Antibody Fv design against a Kocuria 4'-phosphopantetheinyl transferase superfamily protein

Target sequence: MGAVGVVALCAEGQVGIDIEAAGSAAFVGFDDVALHPAEHCTTDEERTRLWVRKEAILKAHGTGLVTDPRELRLDDDGTVLEGPPATVIDLDMGPGWTCAVAVTPPGPIKTVLV

Starting Fv, numbered sequentially along each chain: VH: QVQLVQSGAEVKKPGASVKVSCKASGYTLTSLNIHWVRQAPGQGLEYMGWINFTSGRTNYAQKFQGRVTMTRDTSISTVYMEVRRLRSDDTAVYYCATLQDYSSVWGQGTLVTVSS VL: DIVMTQSPSSLSASVGDRVTITCRASQNINIHLHWYQHEPGKAPKLLIYAASNLQGGVTSRFSGSGSGTDFTLTISTLQPEDFATYYCLQYYESPRTFGGGTKVDIK

Computed backbone of the complex, before any changes:
Amino acid sequence: MGAVGVVALCAEGQVGIDIEAAGSAAFVGFDDVALHPAEHCTTDEERTRLWVRKEAILKAHGTGLVTDPRELRLDDDGTVLEGPPATVIDLDMGPGWTCAVAVTPPGPIKTVLV
Amino acid sequence: QVQLVQSGAEVKKPGASVKVSCKASGYTLTSLNIHWVRQAPGQGLEYMGWINFTSGRTNYAQKFQGRVTMTRDTSISTVYMEVRRLRSDDTAVYYCATLQDYSSVWGQGTLVTVSS
Amino acid sequence: DIVMTQSPSSLSASVGDRVTITCRASQNINIHLHWYQHEPGKAPKLLIYAASNLQGGVTSRFSGSGSGTDFTLTISTLQPEDFATYYCLQYYESPRTFGGGTKVDIK
């Protein structure tokens, strides 16, 4: 399963990355375990995108900051509105994949296609 | 890195429709939301809504729900914003933009004039 | 919708003046506010993101402060190129909303 690899580097701060099969967050009860009360998802693609963004952010912060994804609140662009601050962007890895990279502290992320 | 280039000015009569294009160029991630903002003469900036480039999902501010339709053509990296049943108070410069924390890229603006 | 009340709506100032512009949000928006400069005939330009962070390429004469409901944009020493209209934008809740703008004119 890994037709494409992604490497994230950060000169200062911490980085996290996550990738999932498109739509793979499609189980009953996802909203109850993953969504902040102010977040809304209507499709499996939206759920997977939100999940992947949150996982990238949690990985960037590591252990000891946020362990419950419901404590993070993201807007539709992936901006962290509540929870530990980070910048997250989506990466296009092809039609079968949902991928995001996050950095802490918040700041611009540059991508390079190799 | 992302650049947004909009279609040219339009003059329309009341009751007509207008469709403004916004082409993304440079290195772009296909999951970007493209936001639309307008400014009528003598007025402030007014937020209209967004379209997700990859999925085509849209979100419209309540004032524009029902009259505005946003679409995209991924093959040419372009989003479109259409306003139907134009009125004179729809005269404005319309902008497409990315509105992220650390970055904000705006199109050059498209003047739409609605006059009888 | 979150209402952003921006003050003053306009002001006249001389080159060299210190200028202060405020926005008040109708509810707590934490730090989720941007400041934009808008010159006639040009696209809006991001000056300050997340209340206090200077955008790259923006002169350090601009600074932002505040959190919660009260926010301030400061121009320390006004220059001829700073005569424009300034807007705050909240992005804490949908829909995003702009303040009414502050037009800065030469005295």

All structures and binding effects here are predicted by computation, not measured in a laboratory.

Trial 1 mutates heavy-chain Thr30 to Ile and Tyr102 to Leu. Thr30 rests against target Asp92, and Tyr102 against target Thr87, Gly107 and Pro108. Predicted affinity stands below that of the parent sequence, which is retained. No reliable pose emerges; losing the broad aromatic ring may contribute.

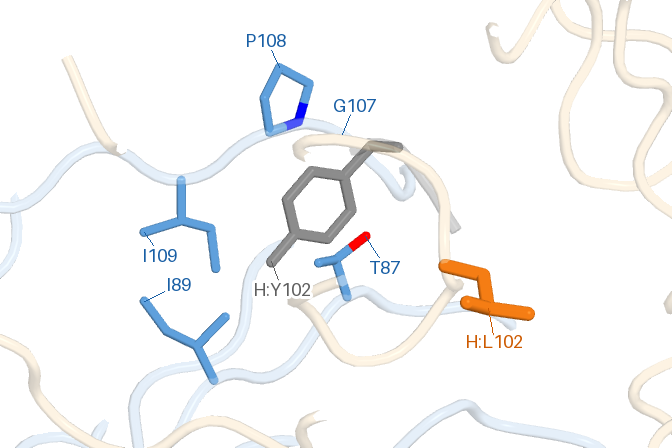
Heavy-chain Tyr102 to Leu, overlaid on the parent pose near target Thr87, Gly107 and Pro108, with the old side chain gray, the new one orange and target residues blue. Each close-up shows one of several predicted models, with close polar atoms joined by dashes; the text counts only contacts that most of the models share.

Trial 2 mutates heavy-chain Gln100 to Arg and light-chain Tyr92 to Leu. Gln100 grazes target Ile89, while Tyr92 touches target Leu81 and hydrogen-bonds to Arg73 and Glu82. Introducing the pair increases predicted affinity, and both carry forward. Leu92 keeps the Leu81 contact, and Arg100 hydrogen-bonds to the target Val88 backbone, plausibly helped by its longer reach.

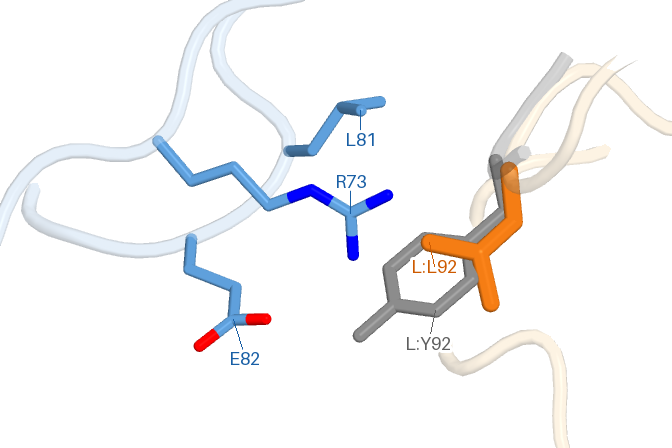
Light-chain Tyr92 to Leu, with target Arg73, Leu81 and Glu82.

Trial 3 mutates heavy-chain Arg100 to Leu and Asp101 to Glu, and light-chain Tyr91 to Trp. The old residues contact target Val88, Thr79 and Leu81, respectively. The binding outlook is likely strongly negative, so the parent stays. The pose is uncertain, but a leucine side chain cannot replace arginine's hydrogen bonding.

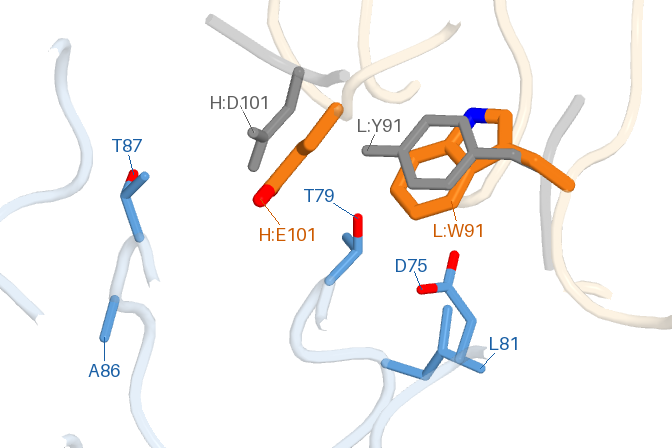
Light-chain Tyr91 to Trp and heavy-chain Asp101 to Glu, with target Thr79 and Leu81.

Trial 4 mutates heavy-chain Arg57 to Phe and Tyr102 to Gln, and light-chain Tyr91 to Asp. Arg57 forms a salt bridge with target Glu46, Tyr102 covers target Thr87, Gly107 and Pro108, and Tyr91 meets target Leu81. Predicted affinity falls far below the parent's, and the set is dropped. No dependable pose results; removing a charge pair and aromatic packing together may explain the loss.

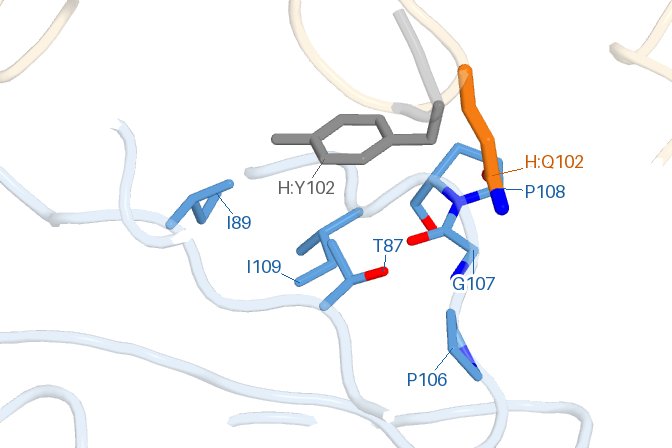
Heavy-chain Tyr102 to Gln, overlaid on the parent pose near target Thr87, Gly107 and Pro108.

Trial 5 mutates light-chain Arg96, which pairs with target Asp75 and Asp77, to Lys. This increases predicted affinity and enters the parent sequence. Lys96 bridges to Asp75, and heavy-chain Leu29 gains contact with target Leu113. Lysine preserves the charge this acidic loop seems to prefer, though the contacts do not clearly explain its advantage.

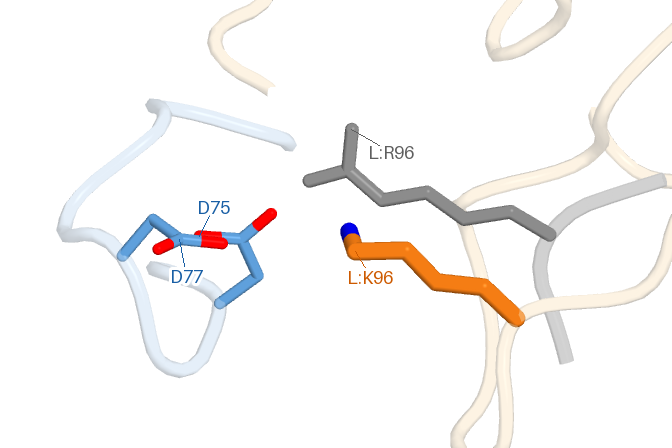
Light-chain Arg96 to Lys, with target Asp75 and Asp77.

Trial 6 mutates heavy-chain Thr30 to Ile, Asn52 to Arg and Tyr102 to Phe. Thr30 brushes target Ile89, Asp90 and Thr111, Asn52 has no lasting contact, and Tyr102 touches target Thr87 and Gly107. The binding outlook is likely positive, and all three carry forward. Ile30 packs against target Ile89 and Thr111, and Phe102 against target Pro106, Gly107 and Pro108. Arg52 bonds to the target Asp76 backbone but approaches the like-charged Arg49 and Arg53. Better nonpolar packing may outweigh that repulsion. Ile30's presence here suggests that Leu102 was the liability in trial 1.

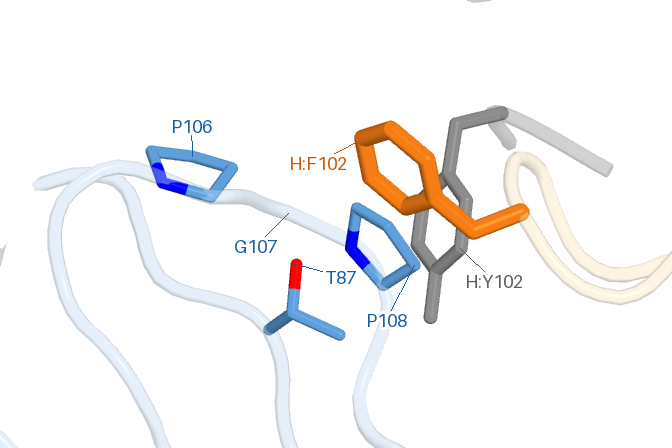
Heavy-chain Tyr102 to Phe, with target Pro106, Gly107 and Pro108.

Trial 7 mutates heavy-chain Arg100 and light-chain His32 to Leu. Arg100 hydrogen-bonds to the target backbone at Asp77 and Val88, and His32 does so at Leu81. Predicted affinity stands far below that of the parent sequence, which stays. The complex cannot be placed reliably, perhaps because neither new side chain can hydrogen-bond.

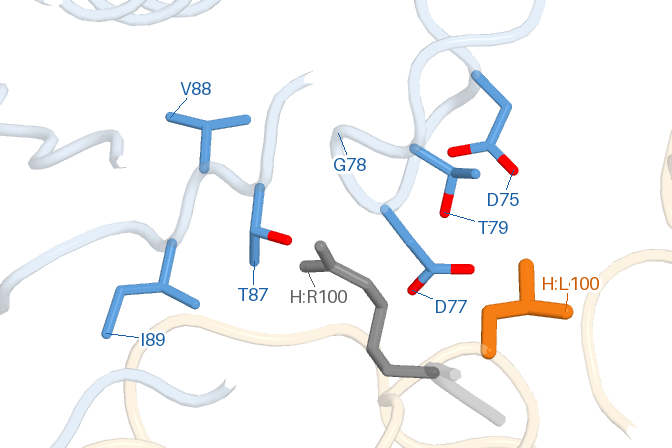
Heavy-chain Arg100 to Leu, overlaid on the parent pose near target Asp77 and Val88.

Trial 8 mutates heavy-chain Thr28 to Val, Leu29 to Ser and Ser31 to Lys. Their backbones hydrogen-bond to target Thr111, Asp92 and Asp90, respectively. Introducing these sharply decreases predicted affinity, and none is kept. Val28 loses steady contact, while Ser29 and Lys31 only skim target Asp92. With those backbone bonds gone, the first heavy-chain loop seems to have loosened from the target.

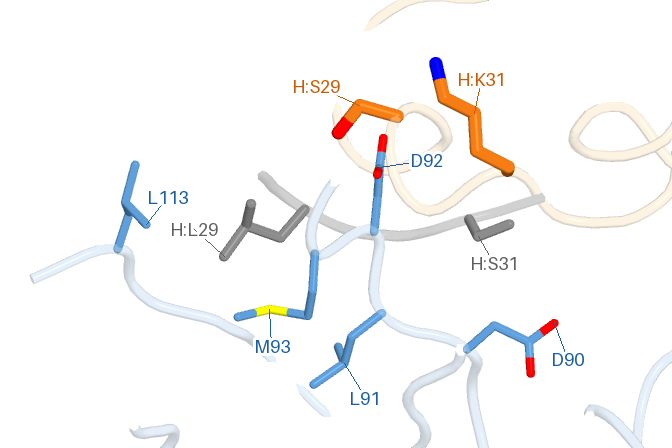
Heavy-chain Ser31 to Lys and Leu29 to Ser, with target Asp90, Asp92 and Leu113.

Trial 9 mutates heavy-chain Arg57, which bonds to target Thr42 and Glu46, to Tyr. The binding outlook is likely negative, and Arg57 stays. Tyr57 merely brushes target His40, the pose shifts, and heavy-chain Thr28 and Leu29 lose their backbone bonds. The salt bridge to Glu46 probably helps orient the Fv.

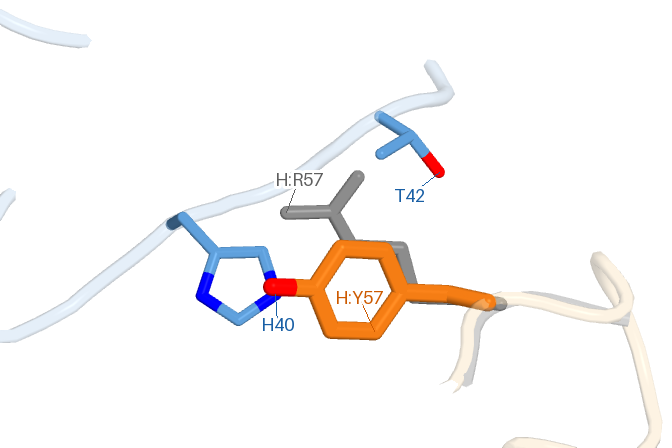
Heavy-chain Arg57 to Tyr, with the old binder overlaid on the new pose near target His40 and Thr42.

Trial 10 mutates heavy-chain Arg52 to Asp and Phe53 to Pro, and light-chain Glu93 to Asp. Arg52 bonds to target Asp76 beside Arg49 and Arg53, Phe53 makes no steady contact, and Glu93 pairs with target Arg73. Predicted affinity stands above the parent's, and this becomes the parent sequence. Asp93 keeps the salt bridge, while Asp52 and Pro53 make no lasting contacts. Relief of charge repulsion is a plausible but unisolated cause.

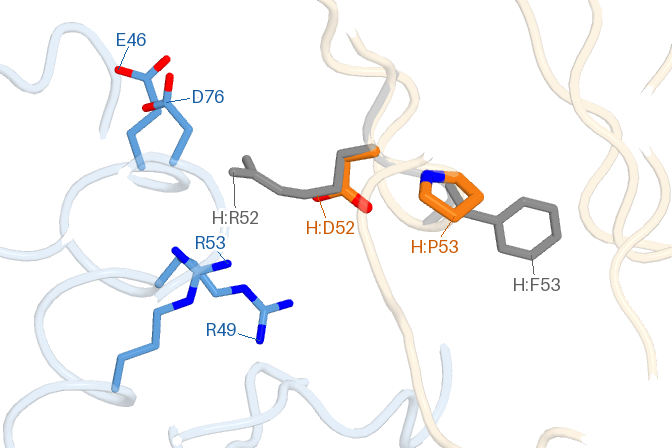
Heavy-chain Arg52 to Asp and Phe53 to Pro, with target Arg49, Arg53 and Asp76.

Trial 11 mutates heavy-chain Leu32 to Glu and light-chain His32 to Ser. Leu32 lies against target Ile89, and His32 packs and hydrogen-bonds at target Leu81. The pair greatly decreases predicted affinity and is discarded. Glu32 loses contact and Ser32 hardly reaches Leu81. A charge probably suits the nonpolar Ile89 poorly, and serine appears too short.

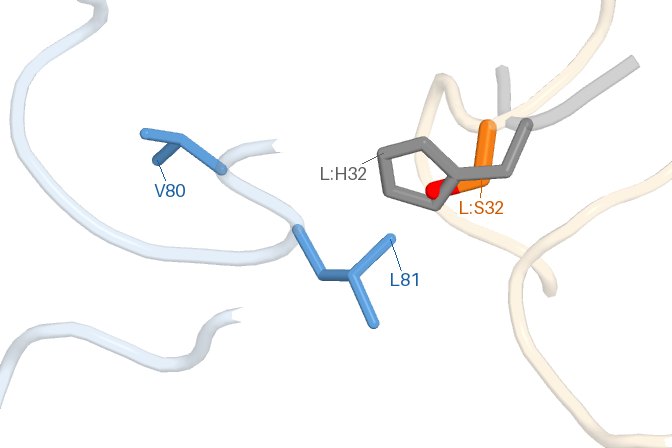
Light-chain His32 to Ser, with target Val80 and Leu81.

Trial 12 mutates heavy-chain Thr28 to Val, Ser31 to Lys and Arg57 to Lys. The old residues contact target Thr111 through Leu113, Asp90 and Glu46, respectively. The binding outlook is likely negative, so the parent stays. The backbone bonds at 28 and 31 and the salt bridge survive, but Lys31 packs against target Asp92 instead of Asp90, and heavy-chain Arg100 loses its bond to target Thr79. These small changes leave the cause unclear, although the surviving bonds point to Ser29 as the main disruption in trial 8.

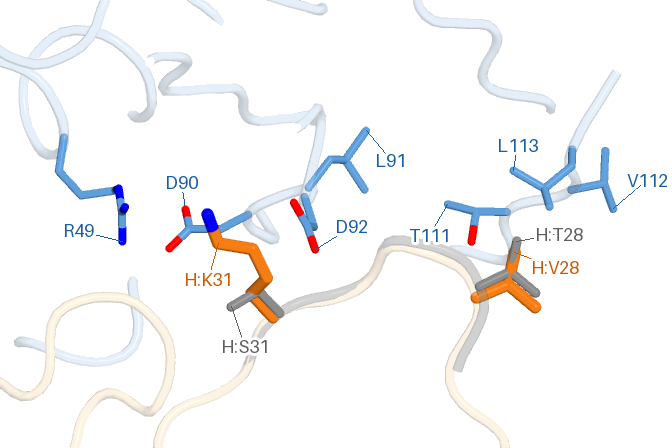
Heavy-chain Thr28 to Val and Ser31 to Lys, with target Asp90, Asp92 and Thr111 through Leu113.

Trial 13 mutates heavy-chain Thr28 to Ile and light-chain His32 to Lys. Thr28 lies along target Thr111 through Leu113, and His32 bonds to the target Leu81 backbone. Predicted affinity stands far below that of the parent sequence, which is retained. Ile28 keeps its backbone bond but packs only against Leu113, Lys32 bonds to target Val80 instead, and heavy-chain Arg100 loses contacts. Both sites may be sensitive to shape.

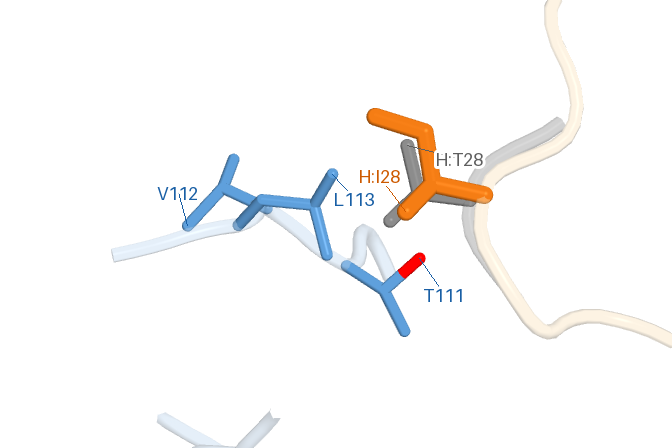
Heavy-chain Thr28 to Ile, with target Thr111, Val112 and Leu113.

Trial 14 mutates heavy-chain Thr28 to Leu and light-chain Tyr91 to Trp. Thr28 touches target Thr111 through Leu113, and Tyr91 touches target Thr79 and Leu81. Introducing them markedly decreases predicted affinity, and neither is kept. Most local contacts persist, but the pose moves and heavy-chain Phe102 leaves target Pro106 and Gly107. The added bulk may displace the Fv.

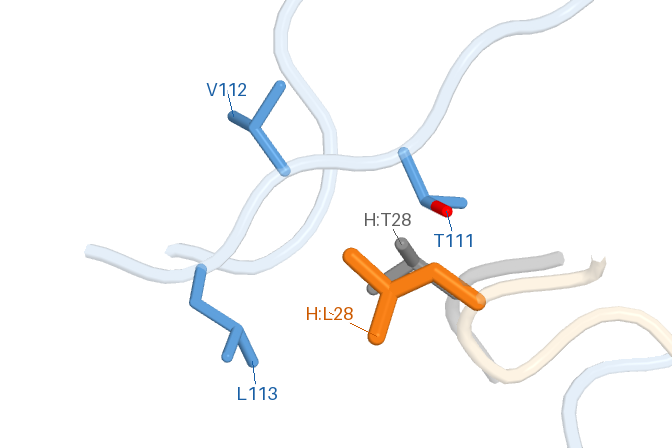
Heavy-chain Thr28 to Leu, with target Thr111, Val112 and Leu113.

Trial 15 mutates heavy-chain Ser31 to Ala and Arg57 to Leu, and light-chain His32 to Phe. The old residues engage target Asp90, Glu46 and Leu81, respectively. The binding outlook is likely strongly negative, and the parent stays. Ala31 keeps its backbone bond, while Leu57 and Phe32 pack without the salt bridge or hydrogen bond. The pose shifts and heavy-chain Thr28 loses contacts, suggesting that packing cannot replace these polar anchors.

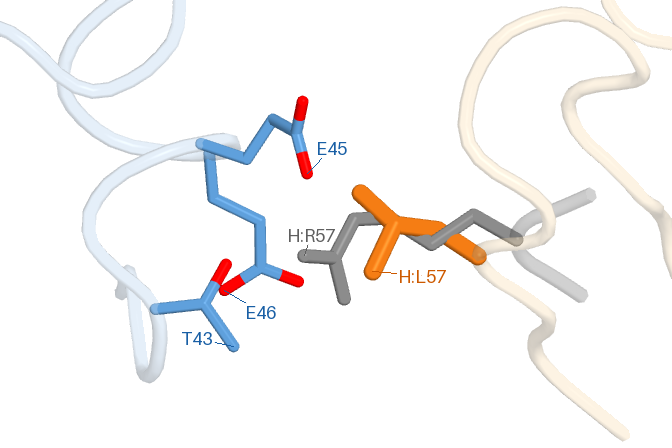
Heavy-chain Arg57 to Leu, with target Thr43, Glu45 and Glu46.

Trial 16 mutates heavy-chain Arg57, the partner of target Glu46, to Ala, and light-chain Ile31, which has no steady contact, to Lys. Predicted affinity stands below the parent's, and both are dropped. Neither new residue holds a contact, and heavy-chain Asp52 nears the like-charged target Asp90. The lost salt bridge is the likelier cause.

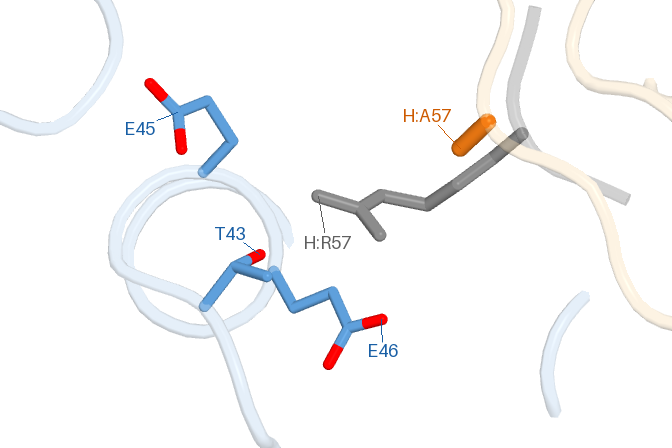
Heavy-chain Arg57 to Ala, with target Thr43, Glu45 and Glu46.

The best design comes from trial 10 and has a confidently modelled interface, with predicted binding far better than at the start. It carries heavy-chain Ile30, Asp52, Pro53, Arg100 and Phe102, and light-chain Leu92, Asp93 and Lys96.

Final sequence: VH: QVQLVQSGAEVKKPGASVKVSCKASGYTLISLNIHWVRQAPGQGLEYMGWIDPTSGRTNYAQKFQGRVTMTRDTSISTVYMEVRRLRSDDTAVYYCATLRDFSSVWGQGTLVTVSS VL: DIVMTQSPSSLSASVGDRVTITCRASQNINIHLHWYQHEPGKAPKLLIYAASNLQGGVTSRFSGSGSGTDFTLTISTLQPEDFATYYCLQYLDSPKTFGGGTKVDIK

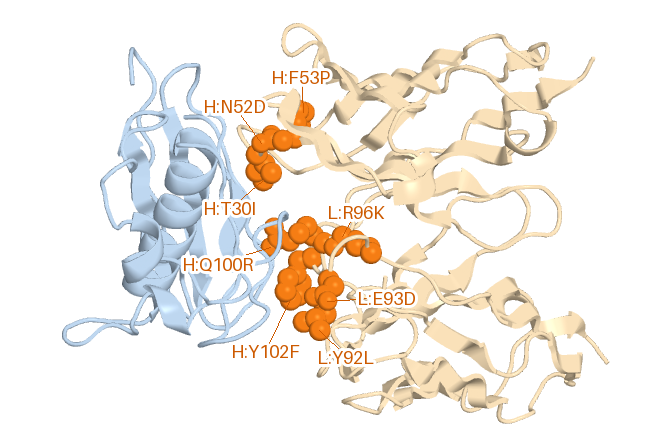
The final complex, with the target pale blue, the binder pale orange and side chains that differ from the start as orange spheres.

The predictions favor a heavy-chain loop whose backbone bonds to target Asp90, Asp92 and Thr111, with compact Thr28 and Ser31 and nonpolar Leu29, Ile30 and Leu32 near target Ile89 and Leu113. They favor heavy-chain Arg57 opposite target Glu46, Arg100 reaching the target backbone, and an aromatic ring at 102 over target Pro106 through Pro108. The target's acidic loop from Asp75 to Asp77 suits light-chain Lys96 and the hydrogen bonds of heavy-chain Asn33 and His35. Light-chain His32 and Tyr91 suit target Leu81, and an acid at light-chain 93 matches target Arg73.

The predictions disfavor removing the polar anchors at heavy-chain 57 and 100 or light-chain 32, adding bulk at heavy-chain 28 or light-chain 91, and, more tentatively, placing positive charge beside target Arg49 and Arg53. Most of these preferences are inferred from combined mutations; only Lys at light-chain 96 and Tyr at heavy-chain 57 are tested alone.